Researcher: My starting design is a 94-residue minibinder against an excisionase family DNA binding protein from Actinomycetes.

Target: METTTAAPALPDPQVRPTMTVPEAGRLLGLERAASYNAARRGEIPTITVGRRLLVPTAKLRALLGLDATDTAA

Starting design: SYEEEVARLKKEVRRIKREMKKYLKKIKRLKRRAKRRGDSEAYAKLVRAILIANYLIRQLEALEEEENAEAMRRALKEVKRLYRRLKRMVKKVE

In silico complex, binder last:
Amino acid sequence: METTTAAPALPDPQVRPTMTVPEAGRLLGLERAASYNAARRGEIPTITVGRRLLVPTAKLRALLGLDATDTAA
Amino acid sequence: SYEEEVARLKKEVRRIKREMKKYLKKIKRLKRRAKRRGDSEAYAKLVRAILIANYLIRQLEALEEEENAEAMRRALKEVKRLYRRLKRMVKKVE
Repeated sequence: METTTAAPALPDPQVRPTMTVPEAGRLLGLERAASYNAARRGEIPTITVGRRLLVPTAKLRALLGLDATDTAA
Repeated sequence: SYEEEVARLKKEVRRIKREMKKYLKKIKRLKRRAKRRGDSEAYAKLVRAILIANYLIRQLEALEEEENAEAMRRALKEVKRLYRRLKRMVKKVE
């Protein structure tokens, strides 16, 4: 049984293909306003779905160098 | 004992976090220099490096609260590997 403390980990893109900007920001140690500012500047990748601004999980993983498509790890 | 191993791992986590916070300050200084020089390619890479460093620091903060030694060892190994990649990336624009 794991501890009750949740470790902030990037989810599997196939299980969770998108997240909100504040969710991505929390993984990056950013508060809500800073997250939206980084998204506005293009530093955090986003897509617009209707009126919602979302972060594609695969793009966030690639930004952080966690893209598993061409790595052994 | 198991509890001793968890304590040792947490001590190492805190050490690496301190080192990485110092390194983050260096990355931020390099980013400011790249902006002053108008080096947009280096600037973009250093912005990315800051995001990676922040992510790794968050992982280390979570590991300070972890009690499962196997999970800690696995996560710490990954953090160390990514930290080495981060250092290589920063060295290229240094």

How does it sit?

Modeller: All structures and outcomes here are computed predictions, and real binding may differ. The binder mainly uses its second helix. Its Y55 rests against target L10, L64 and L66, while its V47, L51, I52 and N54 together cover target L28, E43 and L64. Binder R48, R58 and Q59 hydrogen-bond to the target's backbone. From the third helix, L82 meets target L66 and R85 bonds to the backbone of target G65.

Researcher: Would Y to V at position 55 make a stronger or a weaker candidate?

Modeller: Far weaker, by prediction. Binder Y55 spans target L10, L64 and L66, and with valine the binder cannot be placed reliably. Valine is hydrophobic but probably too short to bridge those leucines.

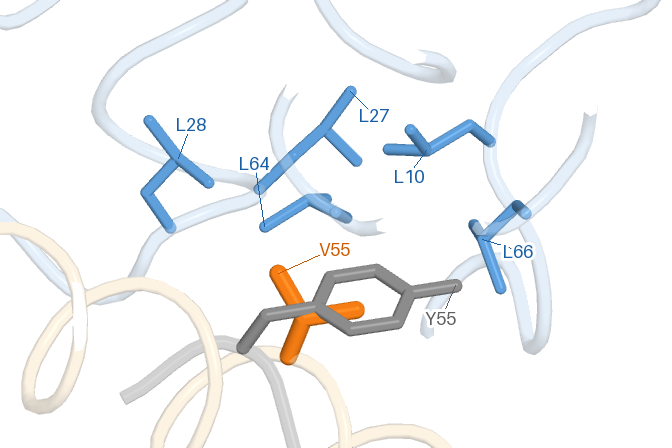
Y to V at position 55 near target L10, L64 and L66, with the old side chain gray, the new one orange and target residues blue. Throughout, dashed lines are the polar contacts of just the one model drawn; a bond that most other predictions lack is treated as absent in the text.

Researcher: Would ordering V to K at position 47, L to W at 51 and Q to Y at 59 give me a better binder?

Modeller: No, a worse one is predicted. Binder K47 turns valine's contact with target E43 into a salt bridge, but sits near positively charged target R41. Binder W51 extends its reach to target L30, A38, I44 and L63, while binder Y59 loses the backbone bond to target P8. Repulsion or that lost bond may outweigh the added contact.

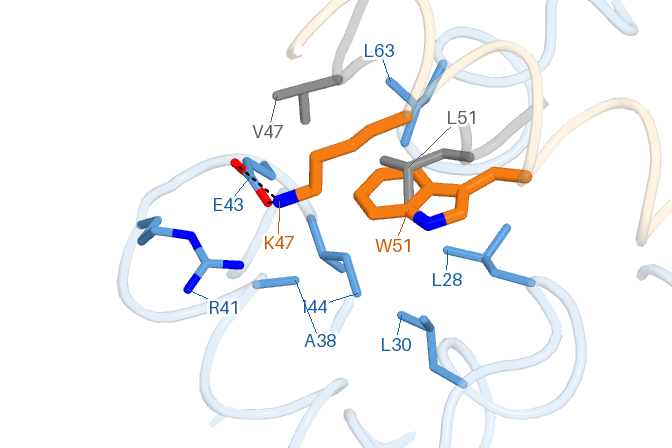
L to W at position 51 and V to K at 47, with target L28, R41 and E43.

Researcher: Judge R to P at position 48, Y to F at 55 and R to Y at 58: does binding drop?

Modeller: Yes, predicted binding drops. Binder F55 keeps the leucine contacts and adds target L27. However, proline loses the backbone bonds to target A62 and L63, and binder Y58 loses the bond to target R26. Proline may also strain the helix. New salt bridges from binder R85 and R88 to target D70 apparently fail to compensate.

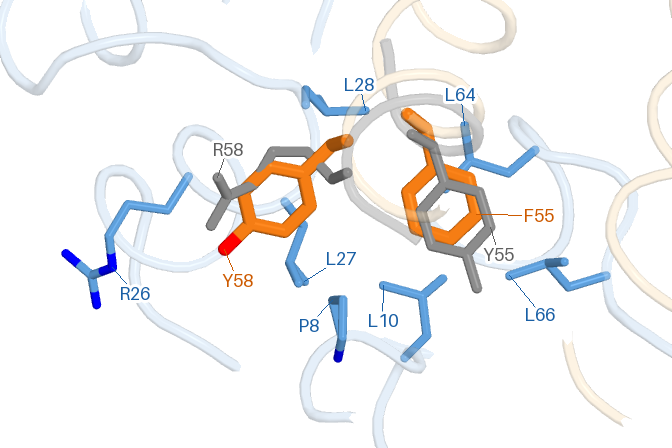
Y to F at position 55 and R to Y at 58, with target P8, R26, L27 and L64.

Researcher: Is R to D at position 48 stronger or weaker?

Modeller: Far weaker in the prediction, with no dependable binding arrangement. Binder R48 donates hydrogen bonds to the backbone of target A62 and L63, near a helix end. Short, negative aspartate cannot do that, and the carbonyl oxygens there probably repel it.

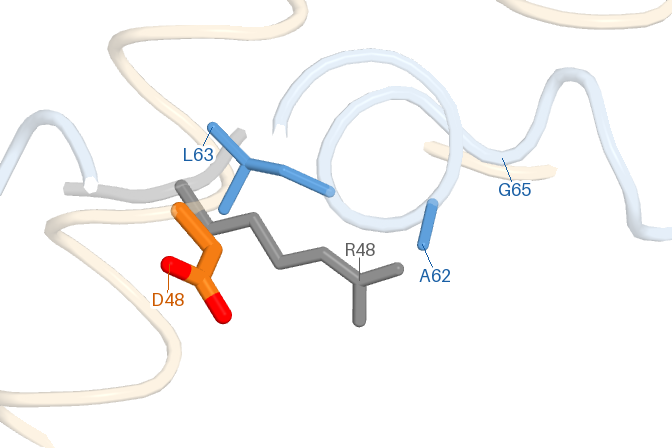
R to D at position 48, with target A62, L63 and G65.

Researcher: Would L to A at position 51, Y to L at 55 and E to D at 65 give me a better binder?

Modeller: No, a far worse one is expected. Binder L51 originally meets target L28 and E43, the tyrosine covers the leucine patch, and binder E65 touches target T5. The variant's placement is uncertain. Shrinking the central hydrophobic side chains is a plausible cause, though the mutations aren't separated.

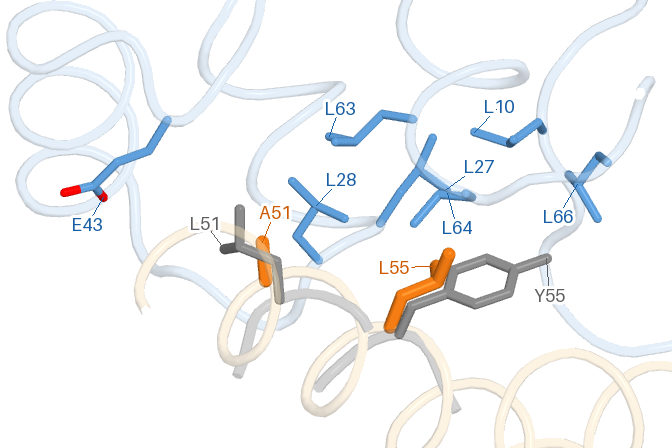
Y to L at position 55 and L to A at 51, with target L10, L28, E43 and L64.

Researcher: Does binding drop with R to E at position 48, L to I at 51 and R to M at 81?

Modeller: Yes, predicted binding drops sharply, and no trustworthy complex emerges. Glutamate, like aspartate, cannot replace arginine's bonds to target A62 and L63. Isoleucine may also fit target L28 differently, while binder R81 has no stable contact to lose.

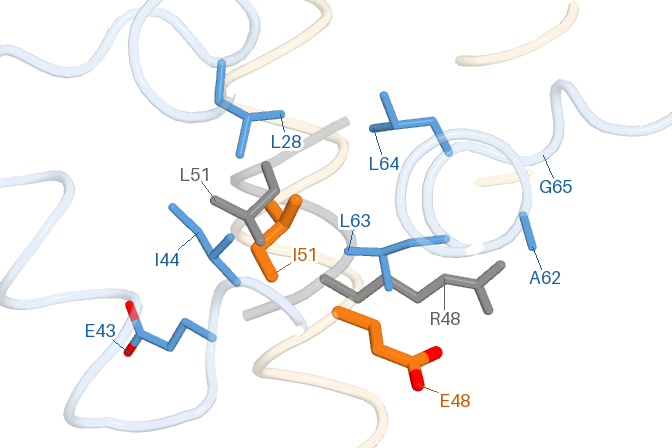
L to I at position 51 and R to E at 48, with target L28, E43, A62 and L63.

Researcher: Stronger or weaker with I to L at position 16, L to M at 51 and K to A at 92?

Modeller: Weaker, as modelled. Binder M51 meets target L28 and E43 just as leucine does, and the other positions stay off the interface. The contacts don't explain the decline.

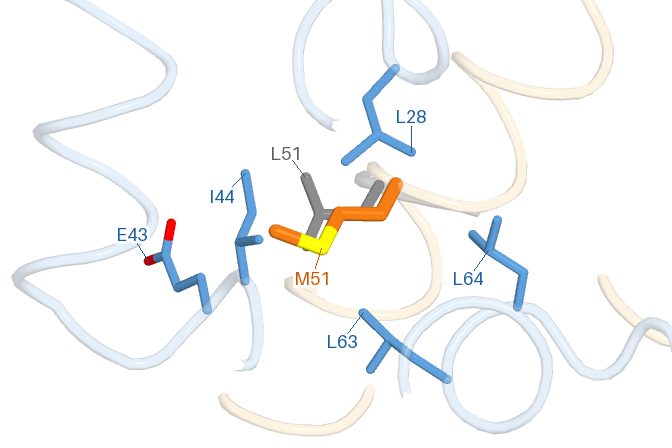
L to M at position 51, with target L28 and E43.

Researcher: Would ordering E to I at position 67, L to I at 82 and R to Q at 85 improve my binder?

Modeller: No, it is predicted to be worse. Binder I82 still meets target L66, and loop position 67 makes no lasting contact either way. Binder Q85 only grazes target G65, so losing the longer arginine's backbone bond is a likely cost.

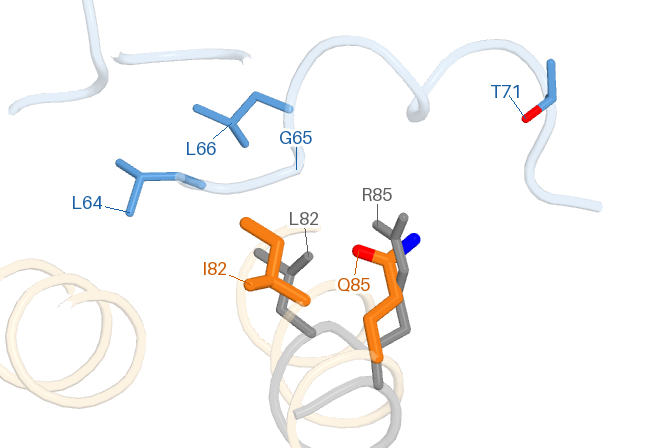
L to I at position 82 and R to Q at 85, with target G65 and L66.

Researcher: Judge N to G at position 54: does binding drop?

Modeller: No, predicted binding climbs, making this the best design so far, and G54 carries forward. Binder N54 leans on target L28, whereas glycine just brushes target L28 and G29. Removing a polar amide from beside a leucine may let the helix settle more comfortably, though the contacts alone don't establish that.

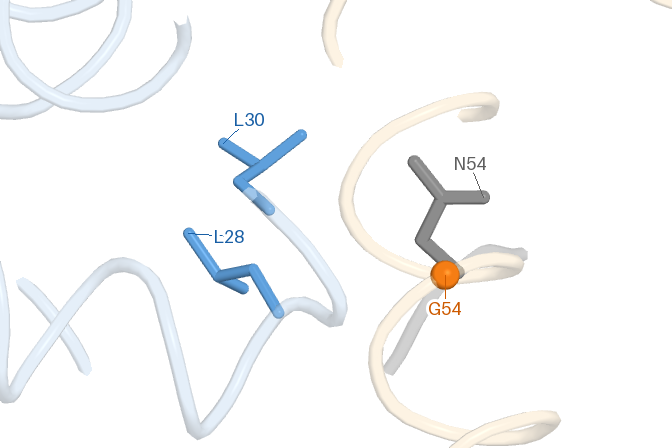
N to G at position 54, with target L28 and L30.

Researcher: On that design, are Y to L at position 55, Q to L at 59 and R to N at 85 stronger or weaker?

Modeller: Far weaker, the prediction suggests, with no settled position on the target. The variant removes the ring over the target's leucines along with the side chains bonding to target P8 and G65. Any of these losses could contribute.

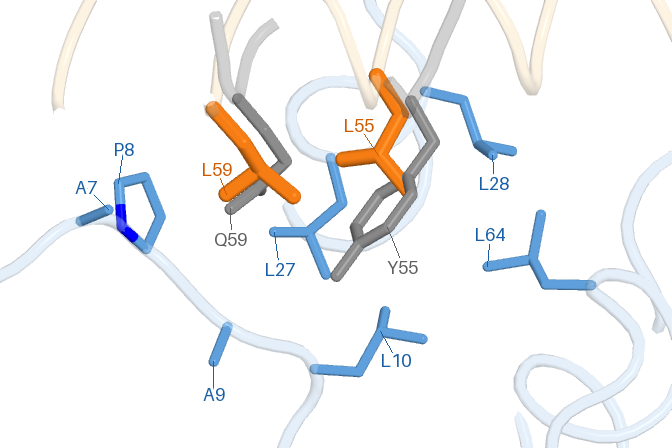
Y to L at position 55 and Q to L at 59, with target P8, L10 and L64.

Researcher: Would Q to L at position 59, A to W at 62 and A to I at 71 give me a better binder?

Modeller: No, a worse one is expected. Binder W62 spreads across target A6, A7 and P8, where alanine meets only A7, and binder I71 skims target T5. Binder L59 stays against target P8 but cannot bond to its backbone. That bond may matter more than extra coverage of this loop.

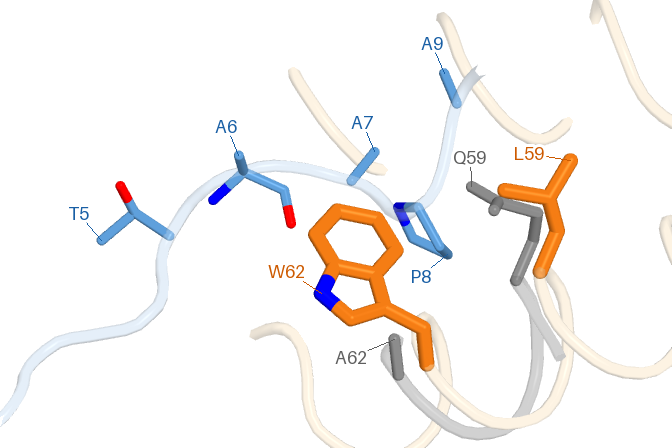
A to W at position 62 and Q to L at 59, with target A6, A7 and P8.

Researcher: Does binding drop with I to V at position 52, G to R at 54 and E to S at 66?

Modeller: Yes, computed binding drops. Binder V52 keeps target L64, binder R54 lies against target L28 and L30, and serine gives up faint contacts with target T4 and T5. A charged group beside leucines may be unwelcome, though the smaller valine could also contribute.

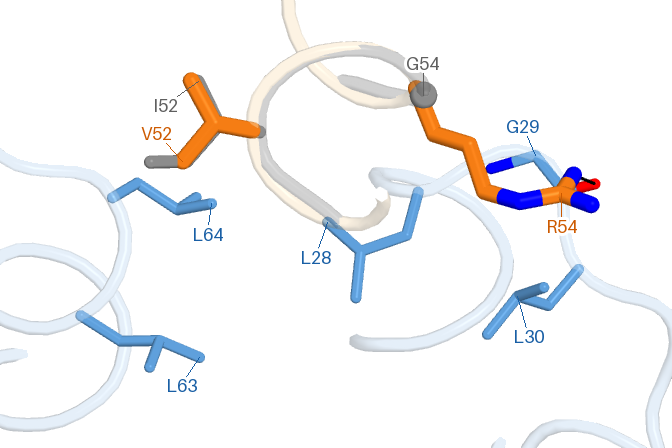
G to R at position 54 and I to V at 52, with target L28, L30 and L64.

Researcher: Is R to K at position 48 a stronger or a weaker candidate?

Modeller: Weaker, by prediction. Lysine keeps the charge and the contact with target L63, but loses the backbone bonds to target A62 and L63. The binder's own A62 gains contact with target P8, without making up the difference. This suggests that arginine's guanidinium group matters beyond its charge.

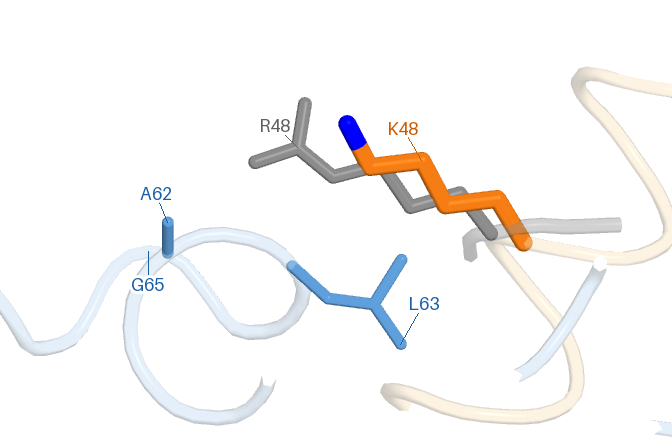
R to K at position 48, with target A62, L63 and G65.

Researcher: Would ordering V to F at position 47, I to V at 52 and Y to R at 55 get me a better binder?

Modeller: No, a far worse one is predicted, and its docking is unreliable. The original residues meet target E43 and the patch of L10, L64 and L66. Putting a charge where tyrosine covers those leucines is a likely problem, although it isn't isolated here.

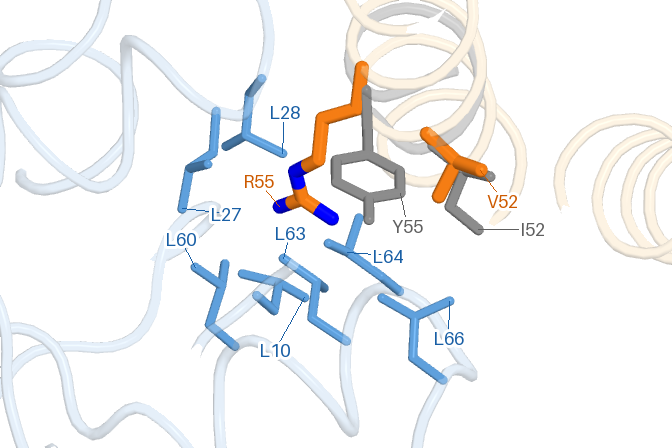
Y to R at position 55 and I to V at 52, laid onto the earlier design's pose, with target L10, L64 and L66.

Researcher: Judge A to G at position 71: does binding drop?

Modeller: No, predicted binding holds about steady. Neither residue at this third-helix position touches the target consistently, which probably explains it. The best design so far keeps alanine.

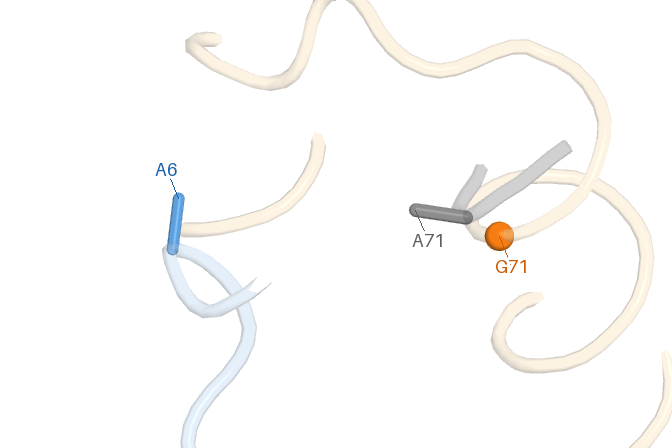
A to G at position 71, with target A6.

Researcher: Stronger or weaker with E to G at position 41, R to Q at 58 and A to G at 62?

Modeller: Stronger, as modelled, and all three mutations join the best design so far. Beforehand, binder R58 only grazes target R26, L27 and G29, whereas glutamine sits against L27 and G29. Binder G62 loosens the contact with target A7, and binder position 41 stays off the interface. A shorter, neutral side chain may fit better near target R26, but no mutation can be credited alone.

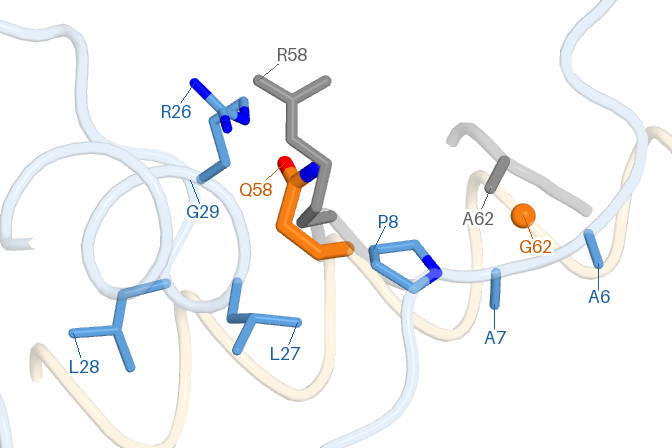
R to Q at position 58 and A to G at 62, with target A7, R26, L27 and G29.

Researcher: Would K to R at position 28, R to K at 48 and I to T at 52 give me a better binder than that?

Modeller: No, a worse one is expected. Binder K48 again loses the backbone bonds, and polar T52 only brushes target L63 and L64, where isoleucine rests firmly on L64. Both plausibly hurt. Binder Q58 also loses target L27, while binder R85 adds packing against target G65. Binder position 28 makes no regular contact.

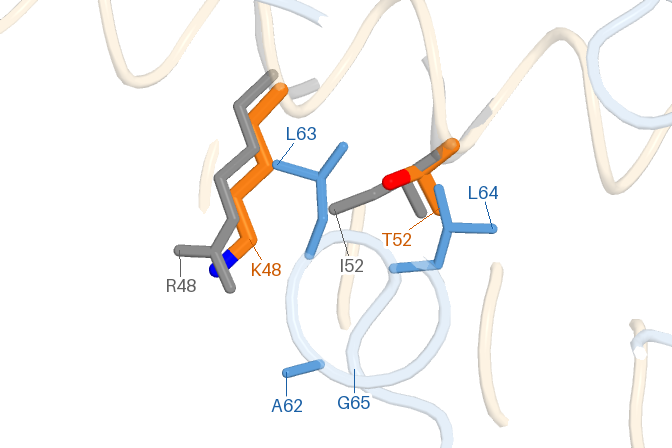
R to K at position 48 and I to T at 52, with target A62, L63 and L64.

Researcher: Which design is best overall?

Modeller: The one combining E to G at position 41, N to G at 54, R to Q at 58 and A to G at 62. It is predicted to be far better than the start, with a confidently modelled interface.

Final design: SYEEEVARLKKEVRRIKREMKKYLKKIKRLKRRAKRRGDSGAYAKLVRAILIAGYLIQQLEGLEEEENAEAMRRALKEVKRLYRRLKRMVKKVE

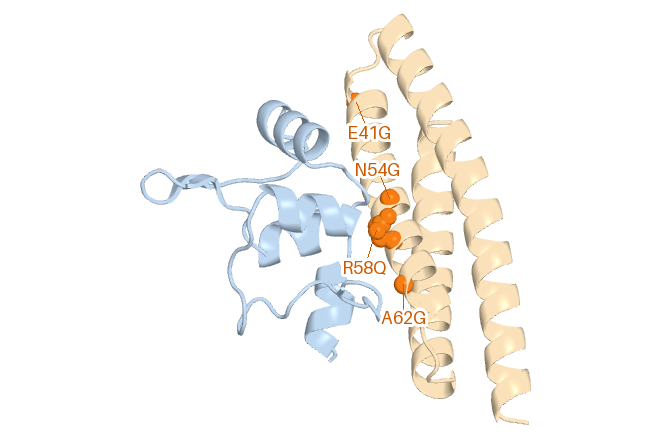
The final complex, with the target pale blue, the binder pale orange and side chains that differ from the start as orange spheres.

Researcher: What does this target want from a binder?

Modeller: The predictions favor hydrophobic cover for its leucines, surrounded by hydrogen bonds to its backbone. On the binder, that means aromatic Y55 over target L10, L64 and L66, supported by aliphatic V47, L51, I52 and L82. Binder position 48 favors arginine for the backbone of target A62 and L63, and even lysine falls short. Binder Q59 and R85 bond to target P8 and G65, though their importance is inferred from combined mutations. Glycine is favored at binder position 54, and glutamine at 58 belongs to a favorable combination.

The predictions argue against acidic residues at binder position 48, smaller aliphatic or charged residues at 55, and trading backbone hydrogen bonds for bulkier side chains that merely touch more of the target.